User: A threonine in a loop of the target, a PylC N-terminal domain-containing protein, sits between the heavy chain (HC) and light chain (LC) of this antibody Fv.

Target: MIVLITAASTAKAYQVKGTITAGEILLGDYEELPQVMINAGKMIILPSPKSAAYIHEMLALCLDKNITVIYPLRNIEMQLLKEAQLLYDEYGININYVADGL

Starting Fv: VH: QVQLVQSGAEVKKPGASVKVSCKGSGYTFTDHAMHWVRQAPGQRLEWIGEILPKYGQTYYNQKFKGRVTLTVDISASTAYMELSSLRSEDTAVYYCARLLRVSYDIALLDVWGQGTLVTVSS VL: DVVMTQSPLSLPVTPGEPASISCRSSQSLVYSDGNSPLNWYLQKPGQSPQLLIYGASNRFSGVPDRFSGSGSGTDFTLKISRVEAEDVGVYYCMQTFSHTLTFGQGTKVEIK

A model of the two together, with the target as the first chain:
């Protein structure tokens, strides 16, 4: 089970990570990330929520990386993924919402 | 010193509900998920579910989904487990346990409450 | 659910002798960085469980060095190099690889 936490450039991503029990954690962001963390396989570049194809690009990424749980931390990510809830459910991808989006 | 203190033993009839409390002290309550685990007499430990106190996010073992509700009172640093529609096979010791993340990929249950015996008898 | 299977289920030991407990999982418990989310607990008589080993091989703080863990993938072992009277109780393996946490059946260690 691979768990994706978005907004990896923010302190909130690490706060959420600290409370997660199960699964292998992958941090991601569409904003710039430290290359050393990407090279270590701990961080991944995400599709921008400004992309018209965001829902499809994120789904394809989740399937390619075997991600089955997403913690979207930015409000725009949450809004877009809520619209795709049924689609992601069909592929066995759980979207977990935390309070106080970015 | 990190400590989890649970409410006292309960005796219930079939069909009733029980609510067990778990008060945390000696740490920042909202920084750690709280887990619930039970042990029926002579049986293995069985995971019930977890709650993330800061966010209120819950996860349940499918075996208990629909009968269990996990909640928190952050101001009291207290977690609650409520189990409804009790049956005789729900007789068990119920534990709370705190999550500690010790590395990027490793989390564990480091501190456990003393346990709460719930007896369900007709 | 990931099924955890322990052997033996009962382990009588003579004080000062070694003990070895096996735990097997129904699926591989290995992350991409090589870490295994497999933990060992001891439940002493009348007490709540206490953590001994995490990540298959790391001793938790305050755990004596006579306890050691090993293994990866589907096969894990807990060893006690010299059993003491205070080591009696039931030993459980537990995995956090999947969202539903699961425990082994337990291995009861008791003094002969």
């Amino acid at each position: 089970m691979i768990v994706l936490i978005t907004a990896a450039s923010t302190a909130k991503a690490y706060q959420v990570k600290g409370t997660i029990t199960a699964g292998e954690i992958l941090l991601g962001d569409y904003e710039e990330l430290p290359q050393v963390m990407i090279n270590a396989g701990k961080m991944i570049i995400l599709p921008s929520p400004k992309s018209a194809a965001y829902i499809h690009e994120m789904l394809a990424l989740c399937l390619d990386k075997n991600i089955t749980v997403i913690y979207p931390l930015r409000n725009i990510e949450m809004q877009l993924l809520k619209e795709a809830q049924l689609l992601y459910d069909e592929y066995g991808i759980n979207i977990n919402y935390v309070a106080d989006g970015l | 010193q990190v400590q989890l203190v649970q409410s006292g033993a309960e005796v219930k009839k079939p069909g009733a509900s029980v609510k067990v409390s778990c008060k945390g002290s000696g740490y920042t309550f909202t920084d750690h998920a709280m887990h619930w685990v039970r042990q029926a007499p002579g049986q293995r430990l069985e995971w019930i579910g977890e709650i993330l106190p800061k966010y209120g996010q819950t996860y349940y073992n499918q075996k208990f989904k629909g009968r269990v509700t996990l909640t928190v009172d952050i101001s009291a640093s207290t977690a609650y487990m409520e189990l409804s529609s009790l049956r005789s096979e729900d007789t068990a010791v119920y534990y709370c346990a705190r999550l500690l993340r010790v590395s990027y990929d490793i989390a564990l249950l480091d501190v456990w409450g003393q346990g709460t015996l719930v007896t369900v008898s007709s | 659910d990931v099924v955890m299977t322990q052997s033996p289920l009962s382990l009588p030991v003579t004080p000062g002798e070694p003990a070895s407990i096996s735990c097997r999982s129904s699926q591989s418990l290995v992350y991409s960085d090589g870490n295994s989310p497999l933990n060992w607990y001891l439940q002493k008589p009348g007490q709540s469980p206490q953590l001994l080993i995490y990540g298959a091989s790391n001793r938790f703080s305050g755990v004596p060095d006579r306890f050691s863990g090993s293994g990866s993938g589907t096969d894990f072992t807990l060893k006690i190099s010299r059993v003491e009277a205070e080591d009696v109780g039931v030993y459980y393996c537990m995995q956090t690889f999947s969202h539903t946490l699961t425990f082994g059946q337990g291995t009861k260690v008791e003094i002969k």

With each chain numbered sequentially, what surrounds it?

Model: That is target Thr21, met by HC His35, Glu50, Leu99 and Ala107 and by LC Thr96 and Leu101. Nearby, the target presents charged Lys17, Glu24 and Lys42. All structures and binding effects here are computed, not measured.

User: The first step is LC Tyr31→His. The tyrosine lies against target Gly23 and Glu24 and hydrogen-bonds to the Gly23 backbone. Does the replacement improve or worsen binding?

Model: Neither; the prediction looks neutral, so tyrosine stays. Histidine keeps the packing without the hydrogen bond, suggesting that bond adds little.

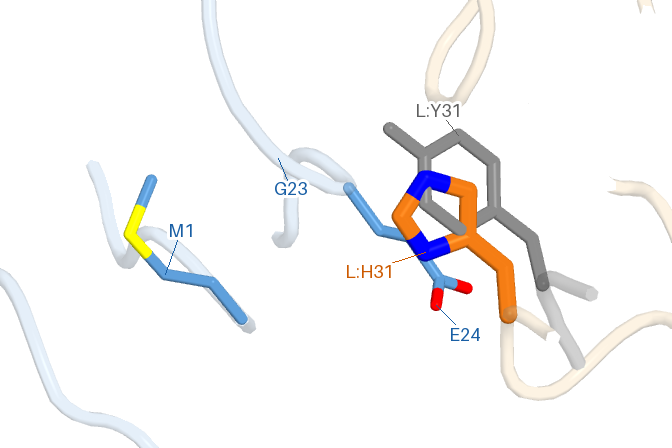
LC Tyr31→His, with the old side chain gray, the new one orange, and target Met1, Gly23 and Glu24 blue. These views use one predicted model apiece and draw its polar contacts as dashes; the text goes by what most predictions agree on, which may be fewer bonds.

User: HC Tyr59 hydrogen-bonds to target Tyr71 and Asn96 and rests against the latter. What would you expect from Tyr59→Ala?

Model: Expect much weaker binding, likely. The variant cannot be placed reliably on the target. A methyl group presumably falls short of residues the tyrosine reaches.

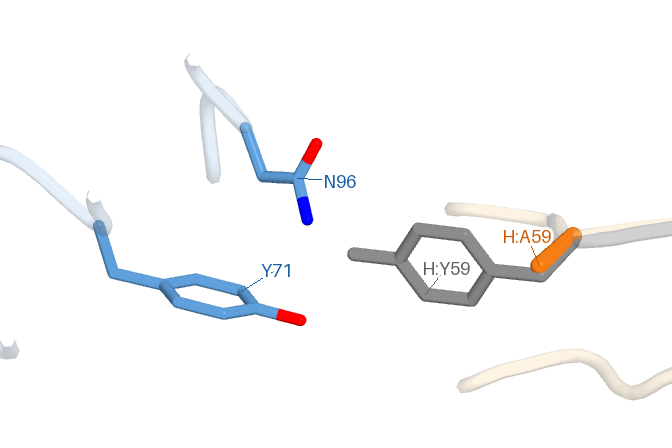
HC Tyr59→Ala, laid onto the earlier design's pose, with target Tyr71 and Asn96.

User: HC Tyr104 touches target Lys17, Ile25, Leu27 and Lys42, while HC Asp105 forms a salt bridge with Lys42 but lies near Glu24. Is Tyr104→Asp with Asp105→Thr a downgrade?

Model: No, a large predicted upgrade, and the new running best. Asp104 forms salt bridges with target Lys17 and Lys42 and a backbone hydrogen bond with Ile25, while Thr105 rests against Glu24. Pairing with the lysines and easing repulsion from Glu24 may both help, but neither replacement is isolated.

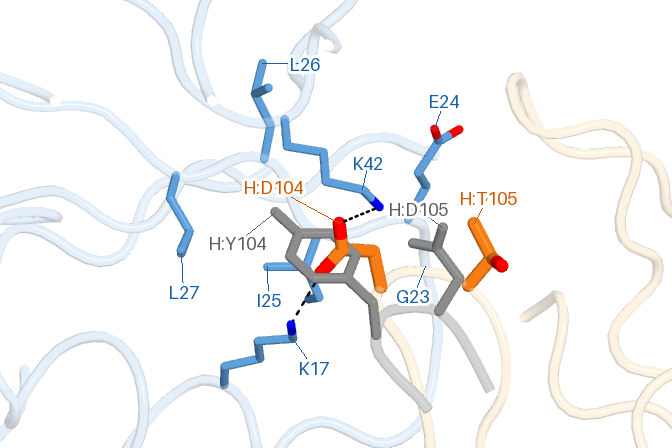
HC Tyr104→Asp and Asp105→Thr, with target Lys17, Glu24, Ile25 and Lys42.

User: HC Asp31 only grazes target Gly18 and Thr19. Does Asp31→Leu improve or worsen binding?

Model: Neither, as modelled, so aspartate remains. Leucine reaches target Gln15, apparently to little net benefit.

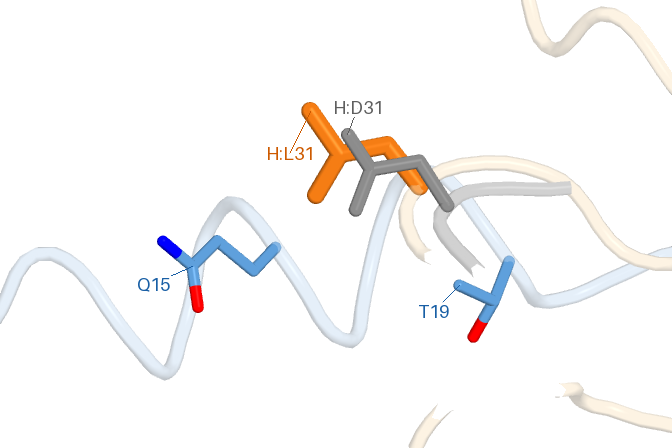
HC Asp31→Leu, with target Gln15 and Thr19.

User: HC Tyr55 leans on target Val98. What would you expect from Tyr55→Phe?

Model: Expect roughly unchanged binding, leaving the running best as it is. Phenylalanine touches target Val16 and Val98, and HC Lys54 gains a hydrogen bond to Gln15. The ring seems sufficient for this nonpolar patch.

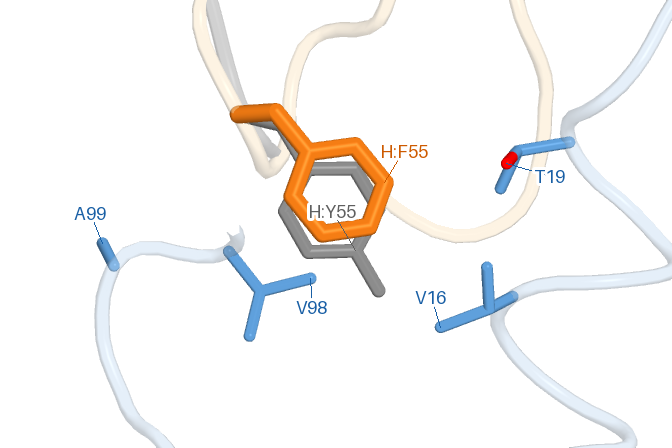
HC Tyr55→Phe, with target Val16, Thr19, Val98 and Ala99.

User: HC Asp104 pairs with target Lys17 and Lys42, and LC Tyr31 covers Gly23 and Glu24. Is HC Asp104→Thr with LC Tyr31→Arg a downgrade?

Model: Yes, a large predicted downgrade. No dependable bound structure emerges. Removing the negative charge between the lysines is a plausible cause, though the arginine could also contribute.

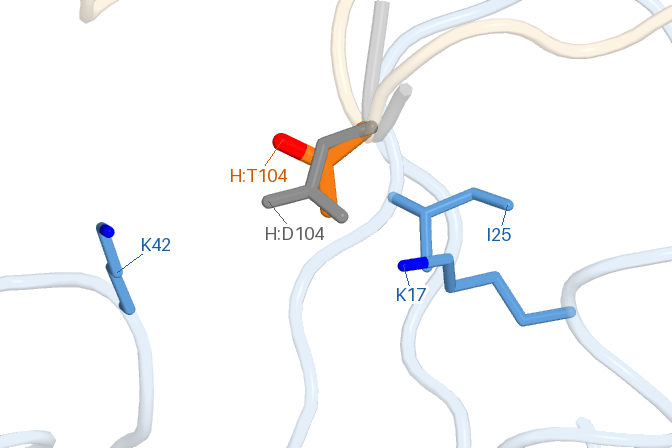
HC Asp104→Thr, with target Lys17, Ile25 and Lys42.

User: HC Thr30 brushes target Thr19, while HC His35 packs against and hydrogen-bonds to Thr21. Does Thr30→Arg with His35→Asn improve or worsen binding?

Model: It greatly worsens predicted binding. Arg30 finds no lasting partner, and Asn35 scarcely reaches Thr21. LC Thr96 also leaves Thr21, though it gains a backbone hydrogen bond to target Gly23, and HC Lys54 bonds to Gln15. A looser fit around Thr21 may be responsible, but the replacements come together.

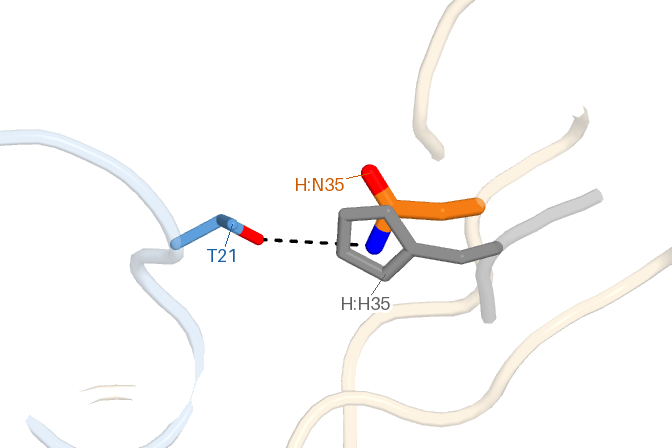
HC His35→Asn, with target Thr21.

User: HC Leu52 sits against target Thr19. What would you expect from Leu52→Ile?

Model: Expect stronger binding, probably; it joins the running best. Isoleucine still touches Thr19, and HC Lys54 gains a hydrogen bond to target Gln15. That bond also appears with the neutral Tyr55→Phe, so the contacts do not explain the gain. Branching nearer the backbone may fit this helix better.

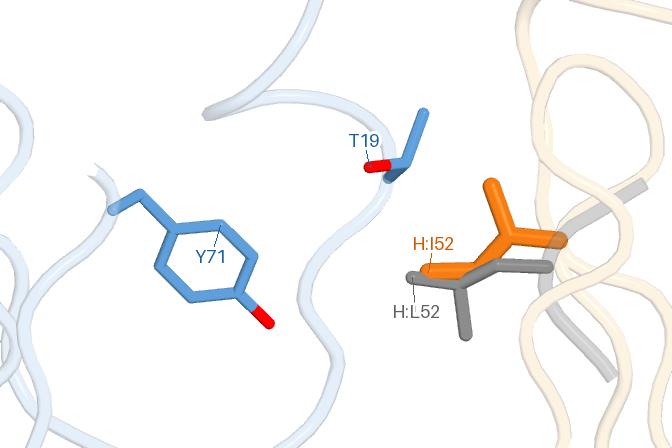
HC Leu52→Ile, with target Thr19 and Tyr71.

User: HC Lys54 now hydrogen-bonds to target Gln15. Is Lys54→Leu a downgrade?

Model: No, a predicted upgrade, and it is carried forward. Leucine packs against Gln15, which now hydrogen-bonds to HC Asp31. HC Tyr55 leaves target Val16, meets Tyr71 and hydrogen-bonds to Thr19. A shorter, uncharged side chain may help its neighbours settle against the helix.

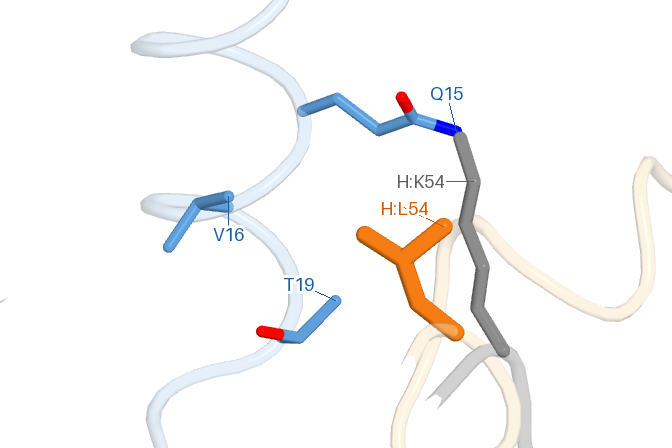
HC Lys54→Leu, with target Gln15, Val16 and Thr19.

User: HC Ser103 hardly reaches target Lys17. Does Ser103→Thr improve or worsen binding?

Model: Neither; it is predicted to be neutral, and serine stays. Threonine is just as peripheral, which probably explains the result, although HC Asp104 gains packing against target Ile25.

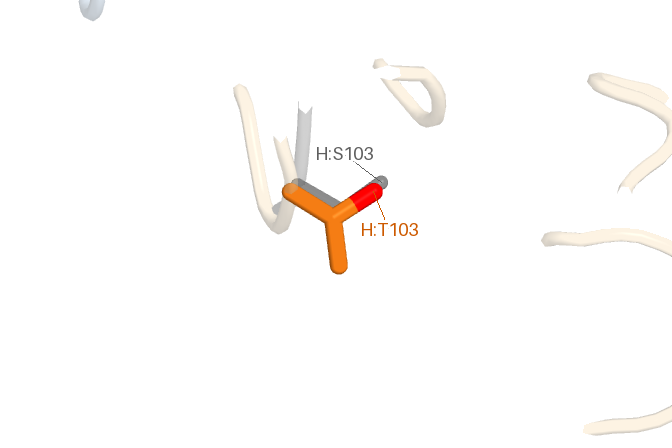
HC Ser103→Thr, with no target residue close enough to be drawn.

User: HC Asp31 now hydrogen-bonds to target Gln15, and LC Tyr31 still bonds to Gly23. What would you expect from HC Asp31→Lys with LC Tyr31→His?

Model: Expect weaker binding, likely. Both hydrogen bonds disappear: lysine merely skims target Gly18 and Thr19, while histidine keeps the packing against Gly23 and Glu24. HC Tyr59 gains a bond to target Tyr71. Histidine's earlier neutrality casts suspicion on the lysine, but that result, like the neutral Asp31→Leu, comes from a different background.

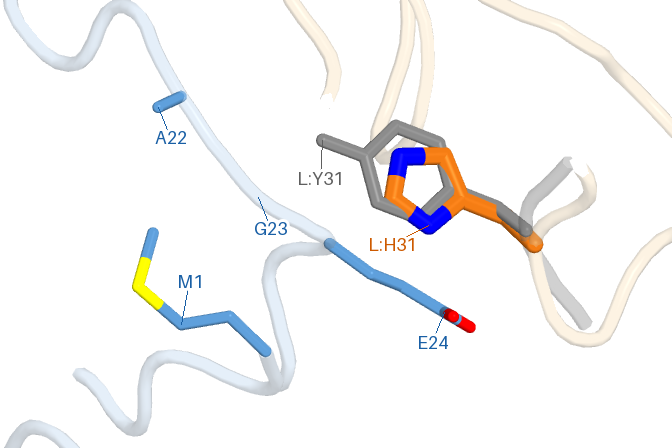
LC Tyr31→His, with target Met1, Ala22, Gly23 and Glu24.

User: HC His35 holds target Thr21 through packing and a hydrogen bond. Is His35→Ser alone a downgrade?

Model: Yes, a large one in the prediction. Serine makes no consistent target contact. Like asparagine, it is polar but seems too small to replace the ring beside Thr21.

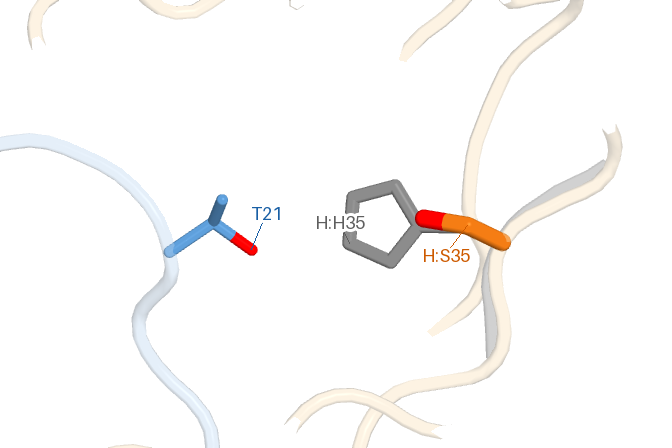
HC His35→Ser, with target Thr21.

User: HC Tyr55 now hydrogen-bonds to target Thr19 and touches Tyr71 and Val98. Does Tyr55→Phe improve or worsen binding in this setting?

Model: Neither, by prediction, so tyrosine is retained. Phenylalanine preserves the packing and loses the bond, again suggesting that the hydroxyl is dispensable.

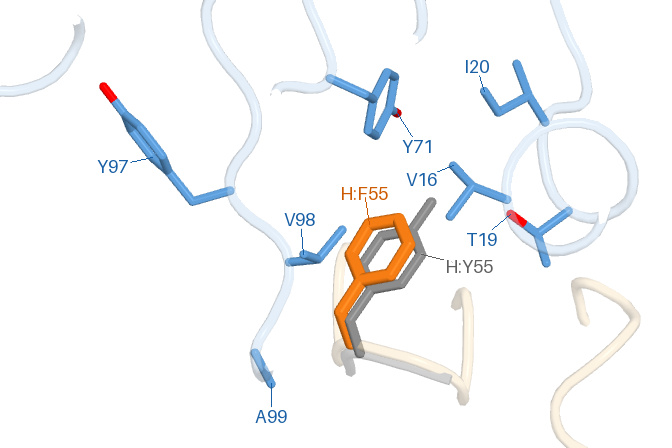
HC Tyr55→Phe, with target Val16, Thr19, Tyr71 and Val98.

User: HC Ala107 nestles against target Thr21. What would you expect from Ala107→Trp?

Model: Expect far weaker binding. The variant has no reliable placement, probably because the bulky indole cannot fit where a methyl group meets Thr21.

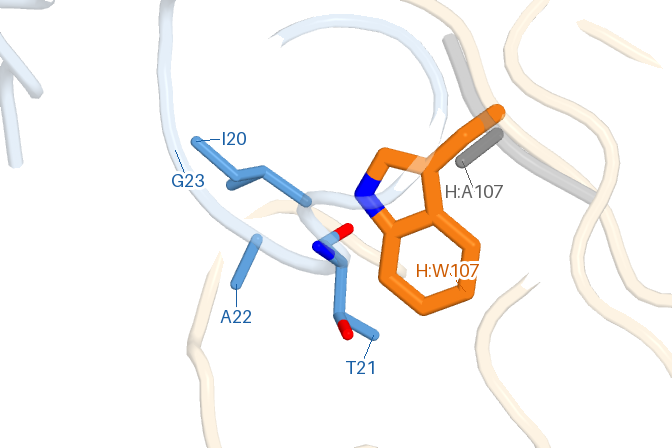
HC Ala107→Trp, with target Ile20, Thr21, Ala22 and Gly23.

User: LC His99 touches target Met1 and Ala22. Is His99→Glu a downgrade?

Model: No, essentially a lateral move as computed, and histidine stays. Glutamate keeps only the Met1 contact, so touching Ala22 appears to matter little.

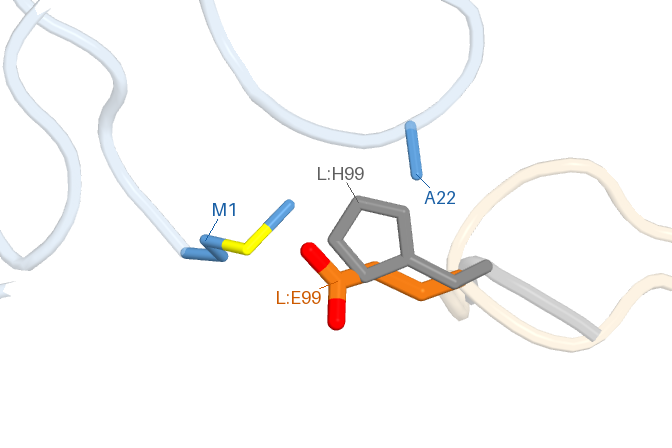
LC His99→Glu, with target Met1 and Ala22.

User: Which design is best overall?

Model: The one carrying HC Leu52→Ile, Lys54→Leu, Tyr104→Asp and Asp105→Thr. It is predicted to bind far better than the start, with a confidently modelled interface.

Final Fv: VH: QVQLVQSGAEVKKPGASVKVSCKGSGYTFTDHAMHWVRQAPGQRLEWIGEIIPLYGQTYYNQKFKGRVTLTVDISASTAYMELSSLRSEDTAVYYCARLLRVSDTIALLDVWGQGTLVTVSS VL: DVVMTQSPLSLPVTPGEPASISCRSSQSLVYSDGNSPLNWYLQKPGQSPQLLIYGASNRFSGVPDRFSGSGSGTDFTLKISRVEAEDVGVYYCMQTFSHTLTFGQGTKVEIK

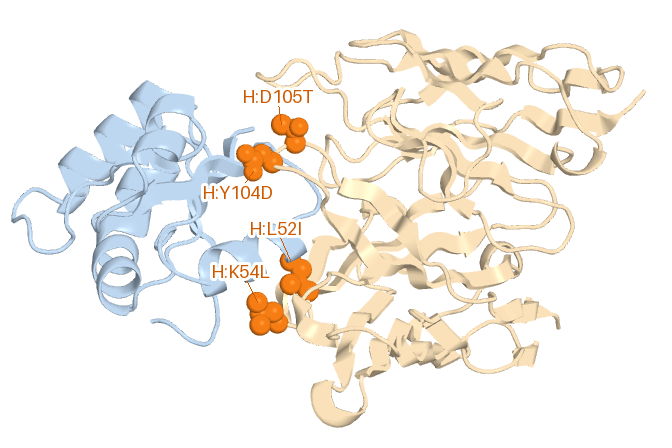
The final complex, with the target pale blue, the binder pale orange, and side chains that differ from the start as orange spheres.

User: What does this target want from a binder?

Model: The predictions favor a snug pocket around target Thr21, with hydrogen bonds from HC His35 and Glu50, a small side chain at HC 107, and packing from HC Leu99 and LC Thr96 and Leu101. Of these, only HC 35 and 107 are varied here. They also favor an acid at HC 104 between target Lys17 and Lys42, together with a neutral residue at HC 105 beside Glu24.

Along the target helix, they prefer isoleucine at HC 52 and leucine at HC 54, and accept tyrosine or phenylalanine at HC 55. HC Tyr59 is worth keeping, although it is not among the final contacts. HC 103, LC 31 and LC 99 each tolerate the single replacement tried.

Avoid shrinking HC His35 or Tyr59, or putting bulk at HC 107. Be wary of removing the acid at HC 104 or adding positive charge at position 31 of either chain, though that evidence comes only from paired replacements.